Researcher: The target is a TetR family transcriptional regulator from Enterobacteriaceae, possibly just one domain of it. The site is mostly helical, and the binder is a nanobody.

Target sequence: MSDTTPKRKNDPEGLKKRILAGALQTFAEYGMQGARMEQIAELAQTTKRIVVYHFINKEKLYIEVLEQVYQAIR

Starting nanobody: QVQLVETGGGSVQAGDSLTLSCAASERIEGLIAMGWYRQVPGKEREPVAALLVGSGKTNYADSVEGRFTISRDNAKNTMYLRMSSLKPEDTAVYYCAADRRGDDGTEYGYWGQGTQVTVSS

Predicted structure:
Amino acid sequence: MSDTTPKRKNDPEGLKKRILAGALQTFAEYGMQGARMEQIAELAQTTKRIVVYHFINKEKLYIEVLEQVYQAIR
Amino acid sequence: QVQLVETGGGSVQAGDSLTLSCAASERIEGLIAMGWYRQVPGKEREPVAALLVGSGKTNYADSVEGRFTISRDNAKNTMYLRMSSLKPEDTAVYYCAADRRGDDGTEYGYWGQGTQVTVSS
């Protein structure tokens, strides 16, 4: 039985963070060459088209992920 | 259902400018995002430019950044792609894309029929 849990919050910053998290996971598992935008979108619970609107392609997304990881290293 | 109609394609010489238009059948303010893709025969469509409607943020493929500008005119329900310093490698069919959120939260994506841009050296 489907419960009353709402769909994902309409929060553009939260969506962008989910995409980056899904991308990090995908790049870590498959590398840049093996990663697919479709997989990243699935992990972020969105569509490939929405991911493209935010990041354009996986090359730009990879750069953003690396920047995020670098800033998080302590 | 959102209908998208591209216009403005044509044949130009390298170095020329060209502006594509994408007329939408619904208000642009109600869309999540709009964008431009292009396709060369035998290859998959590749994203060129994107516009997030809420924030106004734009994104471009590296191959066109600095040369192409995406913009919109909400009063005319029209998005534009201004292409300058055109190169033969920009030759492609250009497609307008848009996404909206339905009343149930489902995301719907739409494509135009495409407009040919040909750049001769």

Modeller: Every structure and effect here is computed rather than measured, resting on how a prediction rates the interface. Residues are numbered sequentially along each chain, not by an antibody scheme. Each step starts from the parent, the best design so far.

Researcher: Explain what D99→G in CDR3 does to binding.

Modeller: It severely impairs predicted binding. The binder's D99 forms a salt bridge with target R49, hydrogen-bonds to target Y53 and rests against target I50. Glycine has no side chain for any of this, which probably explains why no reliable pose emerges.

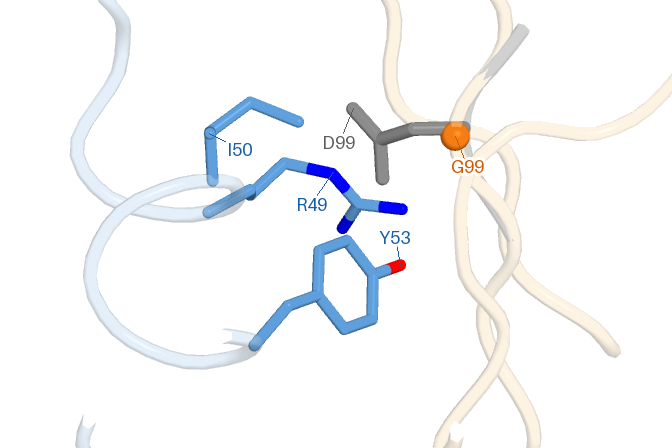
D99→G overlaid on the parent's pose, with the old residue gray, the new one orange and target R49, I50 and Y53 blue. Each close-up shows one of several predicted models, with close polar atoms joined by dashes; the text follows the consensus of the predictions, so the two can differ.

Researcher: Would G109→L, also in CDR3, make the binder better?

Modeller: Probably not; it looks far worse. The glycine only grazes target R49, and with leucine the binder cannot be placed confidently. That slight contact does not explain the loss.

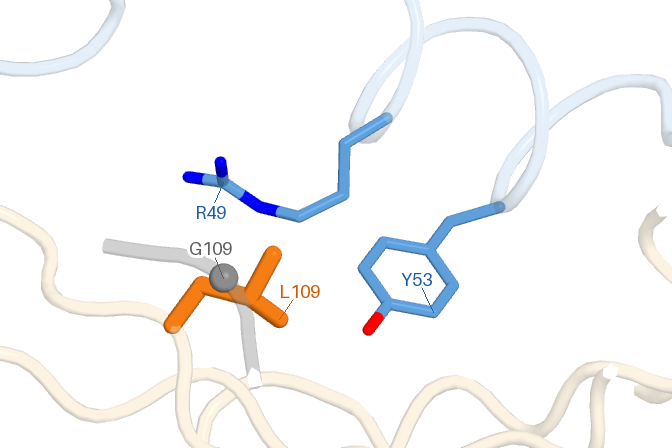
G109→L beside target R49 and Y53.

Researcher: What consequence does L52→I in CDR2 have?

Modeller: Predicted binding becomes stronger, and this is the new parent. Both side chains lie against target Y53 and H54, while the binder's Y37 gains contact with target V52. Isoleucine branches closer to the backbone, and that shape may fit the two rings better.

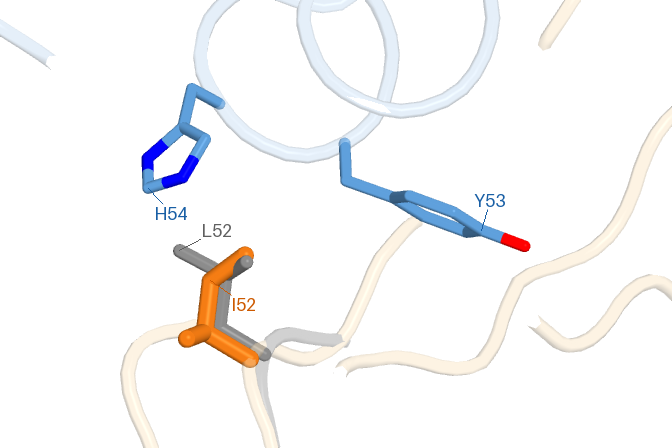
L52→I with target Y53 and H54.

Researcher: What's the effect of K57→R in CDR2 with A97→S and G109→Y in CDR3?

Modeller: Positive, and strongly so in the prediction; all three carry forward. K57 hardly reaches target K16. R57 lies against it despite their like charges, forms a salt bridge with target E13, and hydrogen-bonds to target H54 and its backbone. S97 turns alanine's marginal contact with target Y53 into a hydrogen bond, and Y109 gives target R49 a ring to rest on.

Elsewhere, the binder's I52 reaches target P12 and its E107 bonds to target T47, while the Y37 contact and two backbone bonds to target R49 disappear. No single substitution can take the credit.

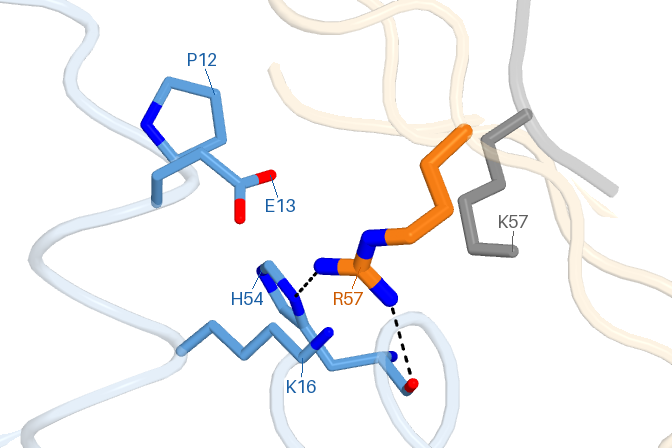
K57→R among target P12, E13, K16 and H54.

Researcher: Real talk, is S97→R bad news for binding?

Modeller: Yes, predicted binding suffers badly, and the pose becomes uncertain. Serine reaches target Y53 with a compact hydroxyl. Arginine may be too long here, and could bring positive charge near target R49.

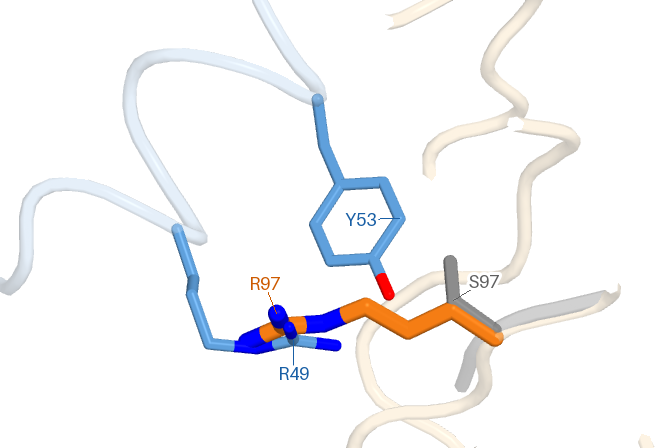
S97→R overlaid on the parent's pose, near target R49 and Y53.

Researcher: Explain what I52→F with D99→I does.

Modeller: The pair greatly impairs modelled binding, leaving no dependable pose. Isoleucine cannot replace D99's polar bonds to target R49 and Y53. Phenylalanine may also crowd target P12, Y53 and H54, where I52 fits.

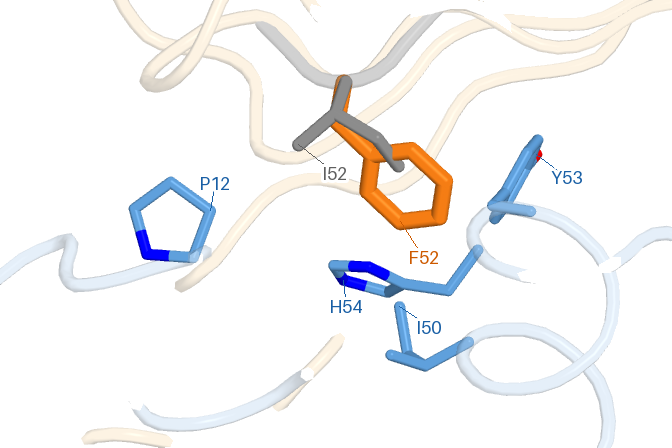
I52→F overlaid near target P12, I50, Y53 and H54.

Researcher: Would G35→S in CDR1, with S97→R and G102→S in CDR3, improve the binder?

Modeller: Probably not; it looks much worse and has no settled pose. G35 skims target Y53, and G102 has no lasting contact. S97→R, which removes the hydroxyl bonded to target Y53, is already damaging alone, so this says little about the two new serines.

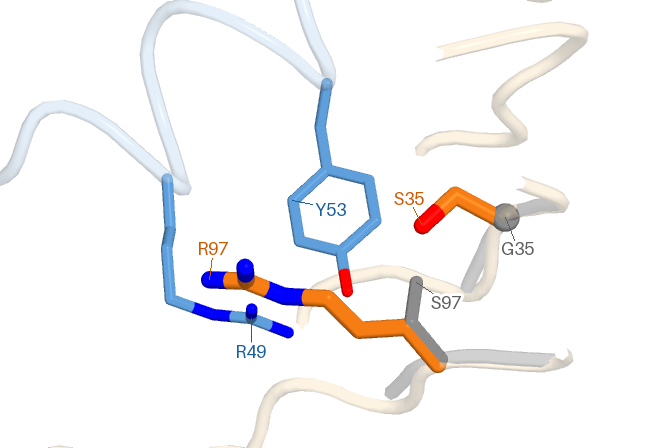
S97→R and G35→S overlaid near target R49 and Y53.

Researcher: What follows from G54→A in CDR2 with D99→N and Y110→Q in CDR3?

Modeller: Computed binding becomes far weaker, with no trustworthy pose. The binder's G54 and Y110 only brush target P12 and R49, respectively. I suspect D99→N, which keeps aspartate's shape but loses the charge that pairs with R49, though it is not isolated here.

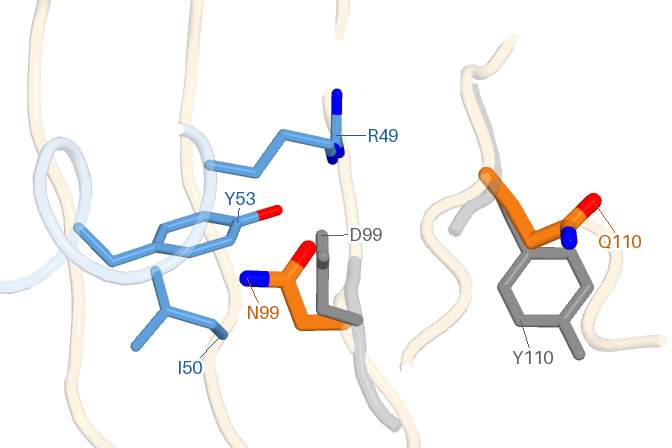
D99→N and Y110→Q overlaid near target R49, I50 and Y53.

Researcher: Give me a word for D99→E, E107→Q and Y109→W, all in CDR3.

Modeller: Negative, by a wide predicted margin, and the pose is unresolved. Glutamate keeps D99's charge, but its extra carbon may misplace it against target R49 and Y53. Glutamine neutralizes E107, which contacts target T47 and I50, and tryptophan enlarges the ring beside target R49. Any of these could contribute.

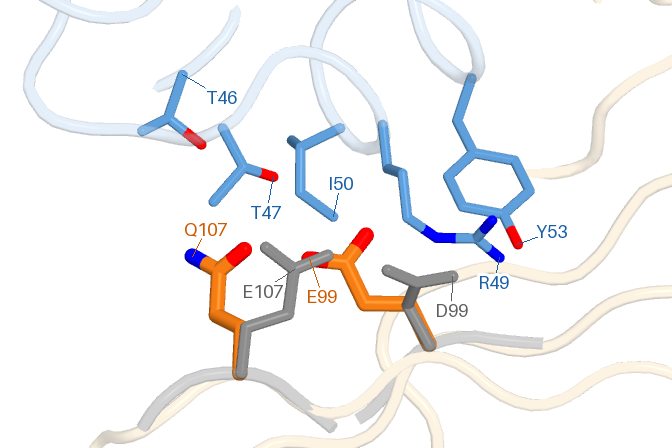
D99→E and E107→Q overlaid near target T47, R49, I50 and Y53.

Researcher: Is A50→W in CDR2 bad news?

Modeller: Yes, expected binding drops sharply. The small alanine sits against target Y53, and with tryptophan no convincing complex appears. There is probably no room for so large a ring.

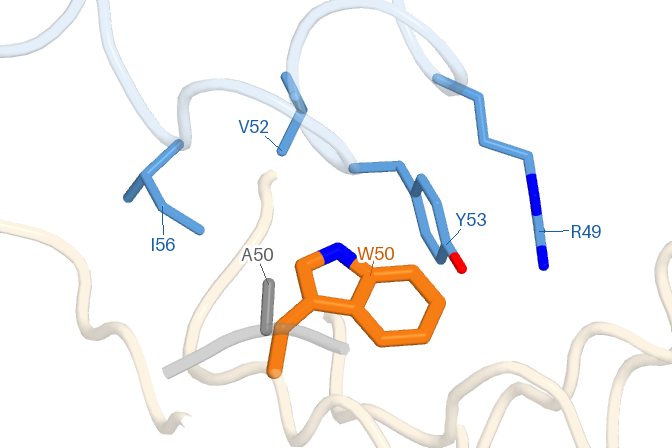
A50→W with target R49, V52, Y53 and I56.

Researcher: Explain what I32→F in CDR1 does together with R57→W and S97→F.

Modeller: They heavily impair predicted binding, and the binder's placement is uncertain. In the parent, I32 touches target I50, R57 bonds to target E13 and H54, and S97 bonds to target Y53. Three bulky aromatics likely sacrifice those polar bonds and crowd the interface.

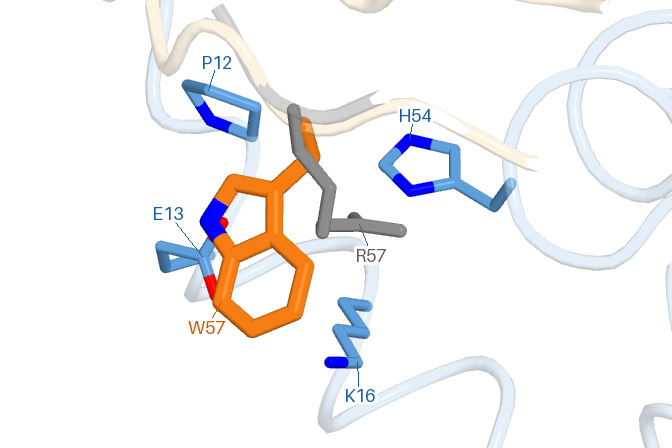
R57→W overlaid near target P12, E13, K16 and H54.

Researcher: Would G54→H with D99→N make it better?

Modeller: Probably not; it looks far worse, without a reliable pose. Histidine adds bulk where glycine just reaches target P12, and asparagine again removes the charge facing target R49. The repeat strengthens suspicion of D99→N without proving it responsible.

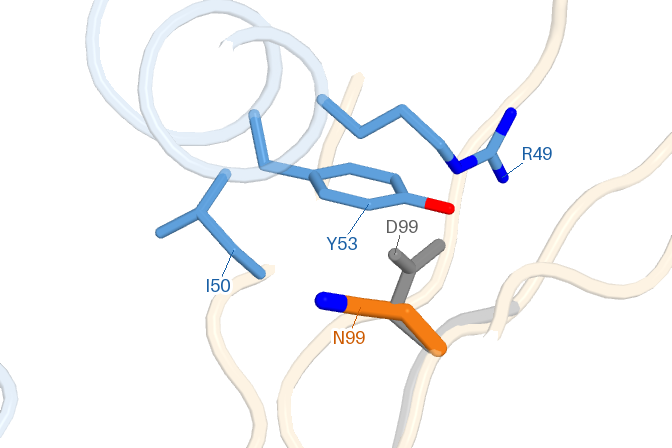
D99→N overlaid near target R49, I50 and Y53.

Researcher: What consequence do S55→D in CDR2 and R101→Y in CDR3 have?

Modeller: Modelled binding becomes stronger, and both join the parent. Position 55 touches target P12 before and after. R101 has no steady contact in the outgoing parent, whereas Y101 lies against target K9 and N10. A neutral ring may suit that lysine better than another positive charge, although the two substitutions are not separated.

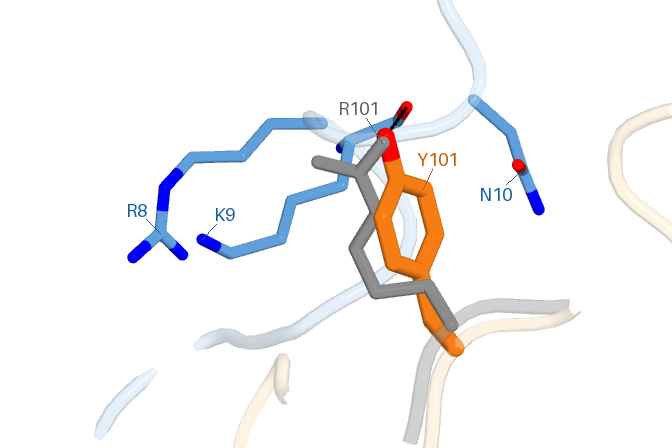
R101→Y beside target R8, K9 and N10.

Researcher: G35→D with D55→R?

Modeller: Negative: the predicted loss is large, and no firm pose remains. Aspartate may force a charge into the tight space between the binder's G35 and target Y53. Arginine replaces D55 beside target P12, reversing the charge and adding length. Either could be responsible.

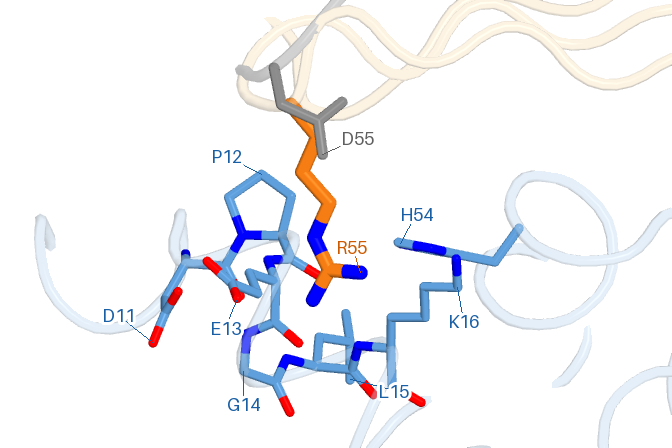
D55→R overlaid near target P12, E13, K16 and H54.

Researcher: Frankly, is G105→N in CDR3 bad news?

Modeller: No, it's neutral news: predicted binding is about the same, so the parent stays. Glycine has no stable contact, while asparagine touches target K9 and hydrogen-bonds to it. An added bond need not help, perhaps because it only replaces bonds to water.

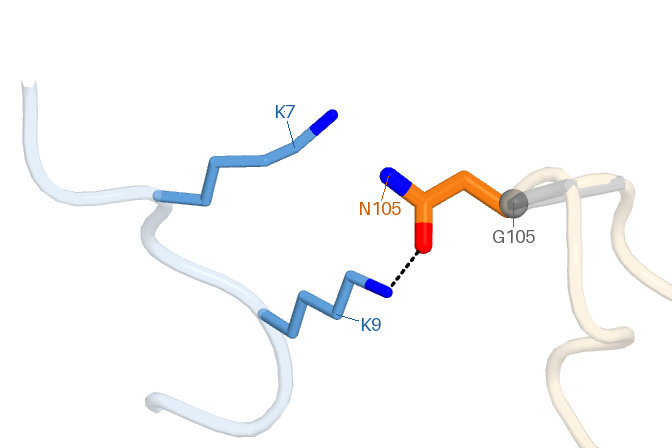
G105→N beside target K7 and K9.

Researcher: Explain what I32→T, Y101→R and G105→W do.

Modeller: They greatly impair computed binding despite new contacts. T32 still meets target I50, but has less nonpolar surface than isoleucine. R101 keeps tyrosine's contact with target K9 but not N10, and W105 reaches target K7 and K9.

The binder's G102 backbone and D103 also gain bonds to target K9. However, its E107 loses the bond to target T47, and its D55 sits near the like-charged target E13. These costs may outweigh the gains.

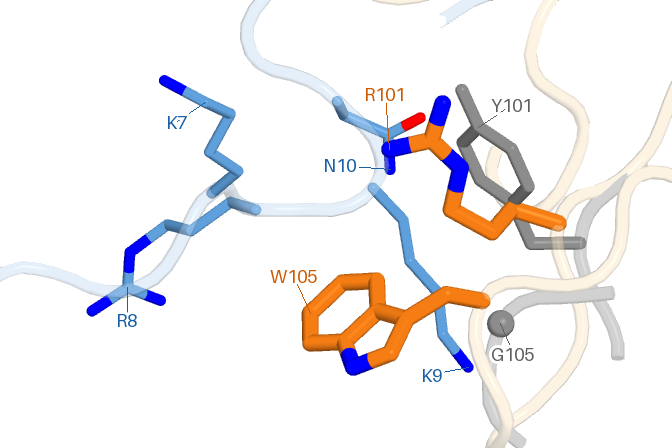
Y101→R and G105→W with target K7, R8, K9 and N10.

Researcher: Would S97→T with A98→Y in CDR3 be an improvement?

Modeller: Probably not; it looks essentially unchanged, and neither is kept. Threonine trades serine's hydrogen bond to target Y53 for one to target R49, while still touching Y53. Y98 loses alanine's backbone bond to Y53 and scarcely meets the target, and binder D55 comes near target E13. Gains and losses may cancel.

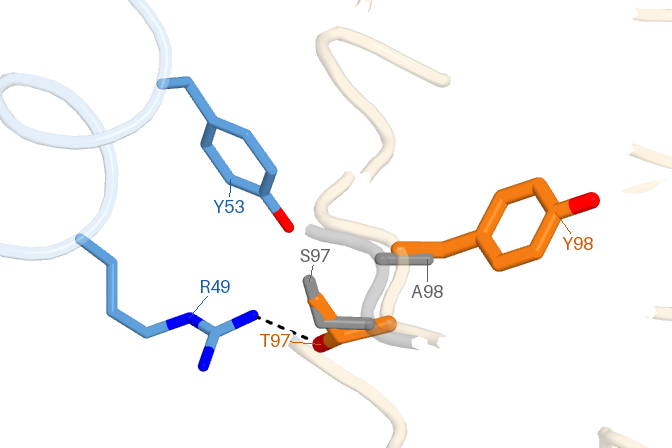
S97→T and A98→Y beside target R49 and Y53.

Researcher: What consequence does I52→T with A98→L have?

Modeller: Predicted binding becomes weaker. L98 preserves the backbone bond to target Y53. T52 keeps isoleucine's contacts with target Y53 and H54 but not P12, and the binder's R57 loses a hydrogen bond to H54. The smaller, more polar threonine may fill this space less well, though leucine could contribute.

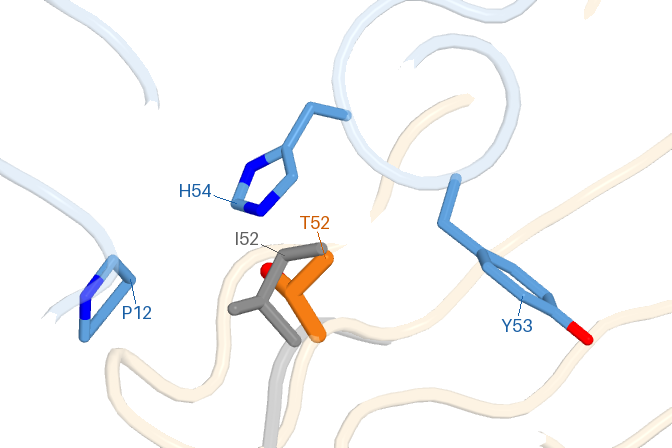
I52→T with target P12, Y53 and H54.

Researcher: Which design comes out best overall?

Modeller: The one carrying L52→I, S55→D, K57→R, A97→S, R101→Y and G109→Y. It is predicted to bind far better than the start, with a confidently modelled interface.

Final nanobody: QVQLVETGGGSVQAGDSLTLSCAASERIEGLIAMGWYRQVPGKEREPVAALIVGDGRTNYADSVEGRFTISRDNAKNTMYLRMSSLKPEDTAVYYCSADRYGDDGTEYYYWGQGTQVTVSS

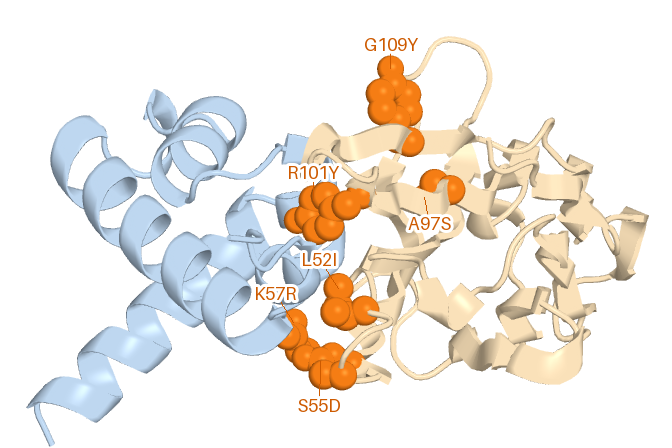
The final complex, with the target pale blue, the binder pale orange and side chains that differ from the start as orange spheres.

Researcher: What does this target want from a binder?

Modeller: The predictions favor a close fit around target R49 and Y53. On the binder, that means aspartate at 99 to bond with both, a small hydroxyl side chain at 97, alanine at 50, and isoleucine rather than leucine at 52. Tyrosine at 109 belongs to a favored combination, whereas leucine there fares badly alone.

Around that center, the favored design sets R57 against target H54, D55 against target P12, Y101 against target K9 and N10, E107 against target T47, and nonpolar I32 against target I50. R57's salt bridge to target E13 is absent from the final model. The binder's N59 bonds to the target backbone, and its framework D62 and E65 pair with target K60, though no step tests them.

The predictions argue against tryptophan at 50 and arginine at 97. Every variant replacing D99 also fares far worse, even with asparagine or glutamate, although only glycine is tested alone. Extra contacts from binder position 105 to target K9 bring no predicted gain in the variants tried.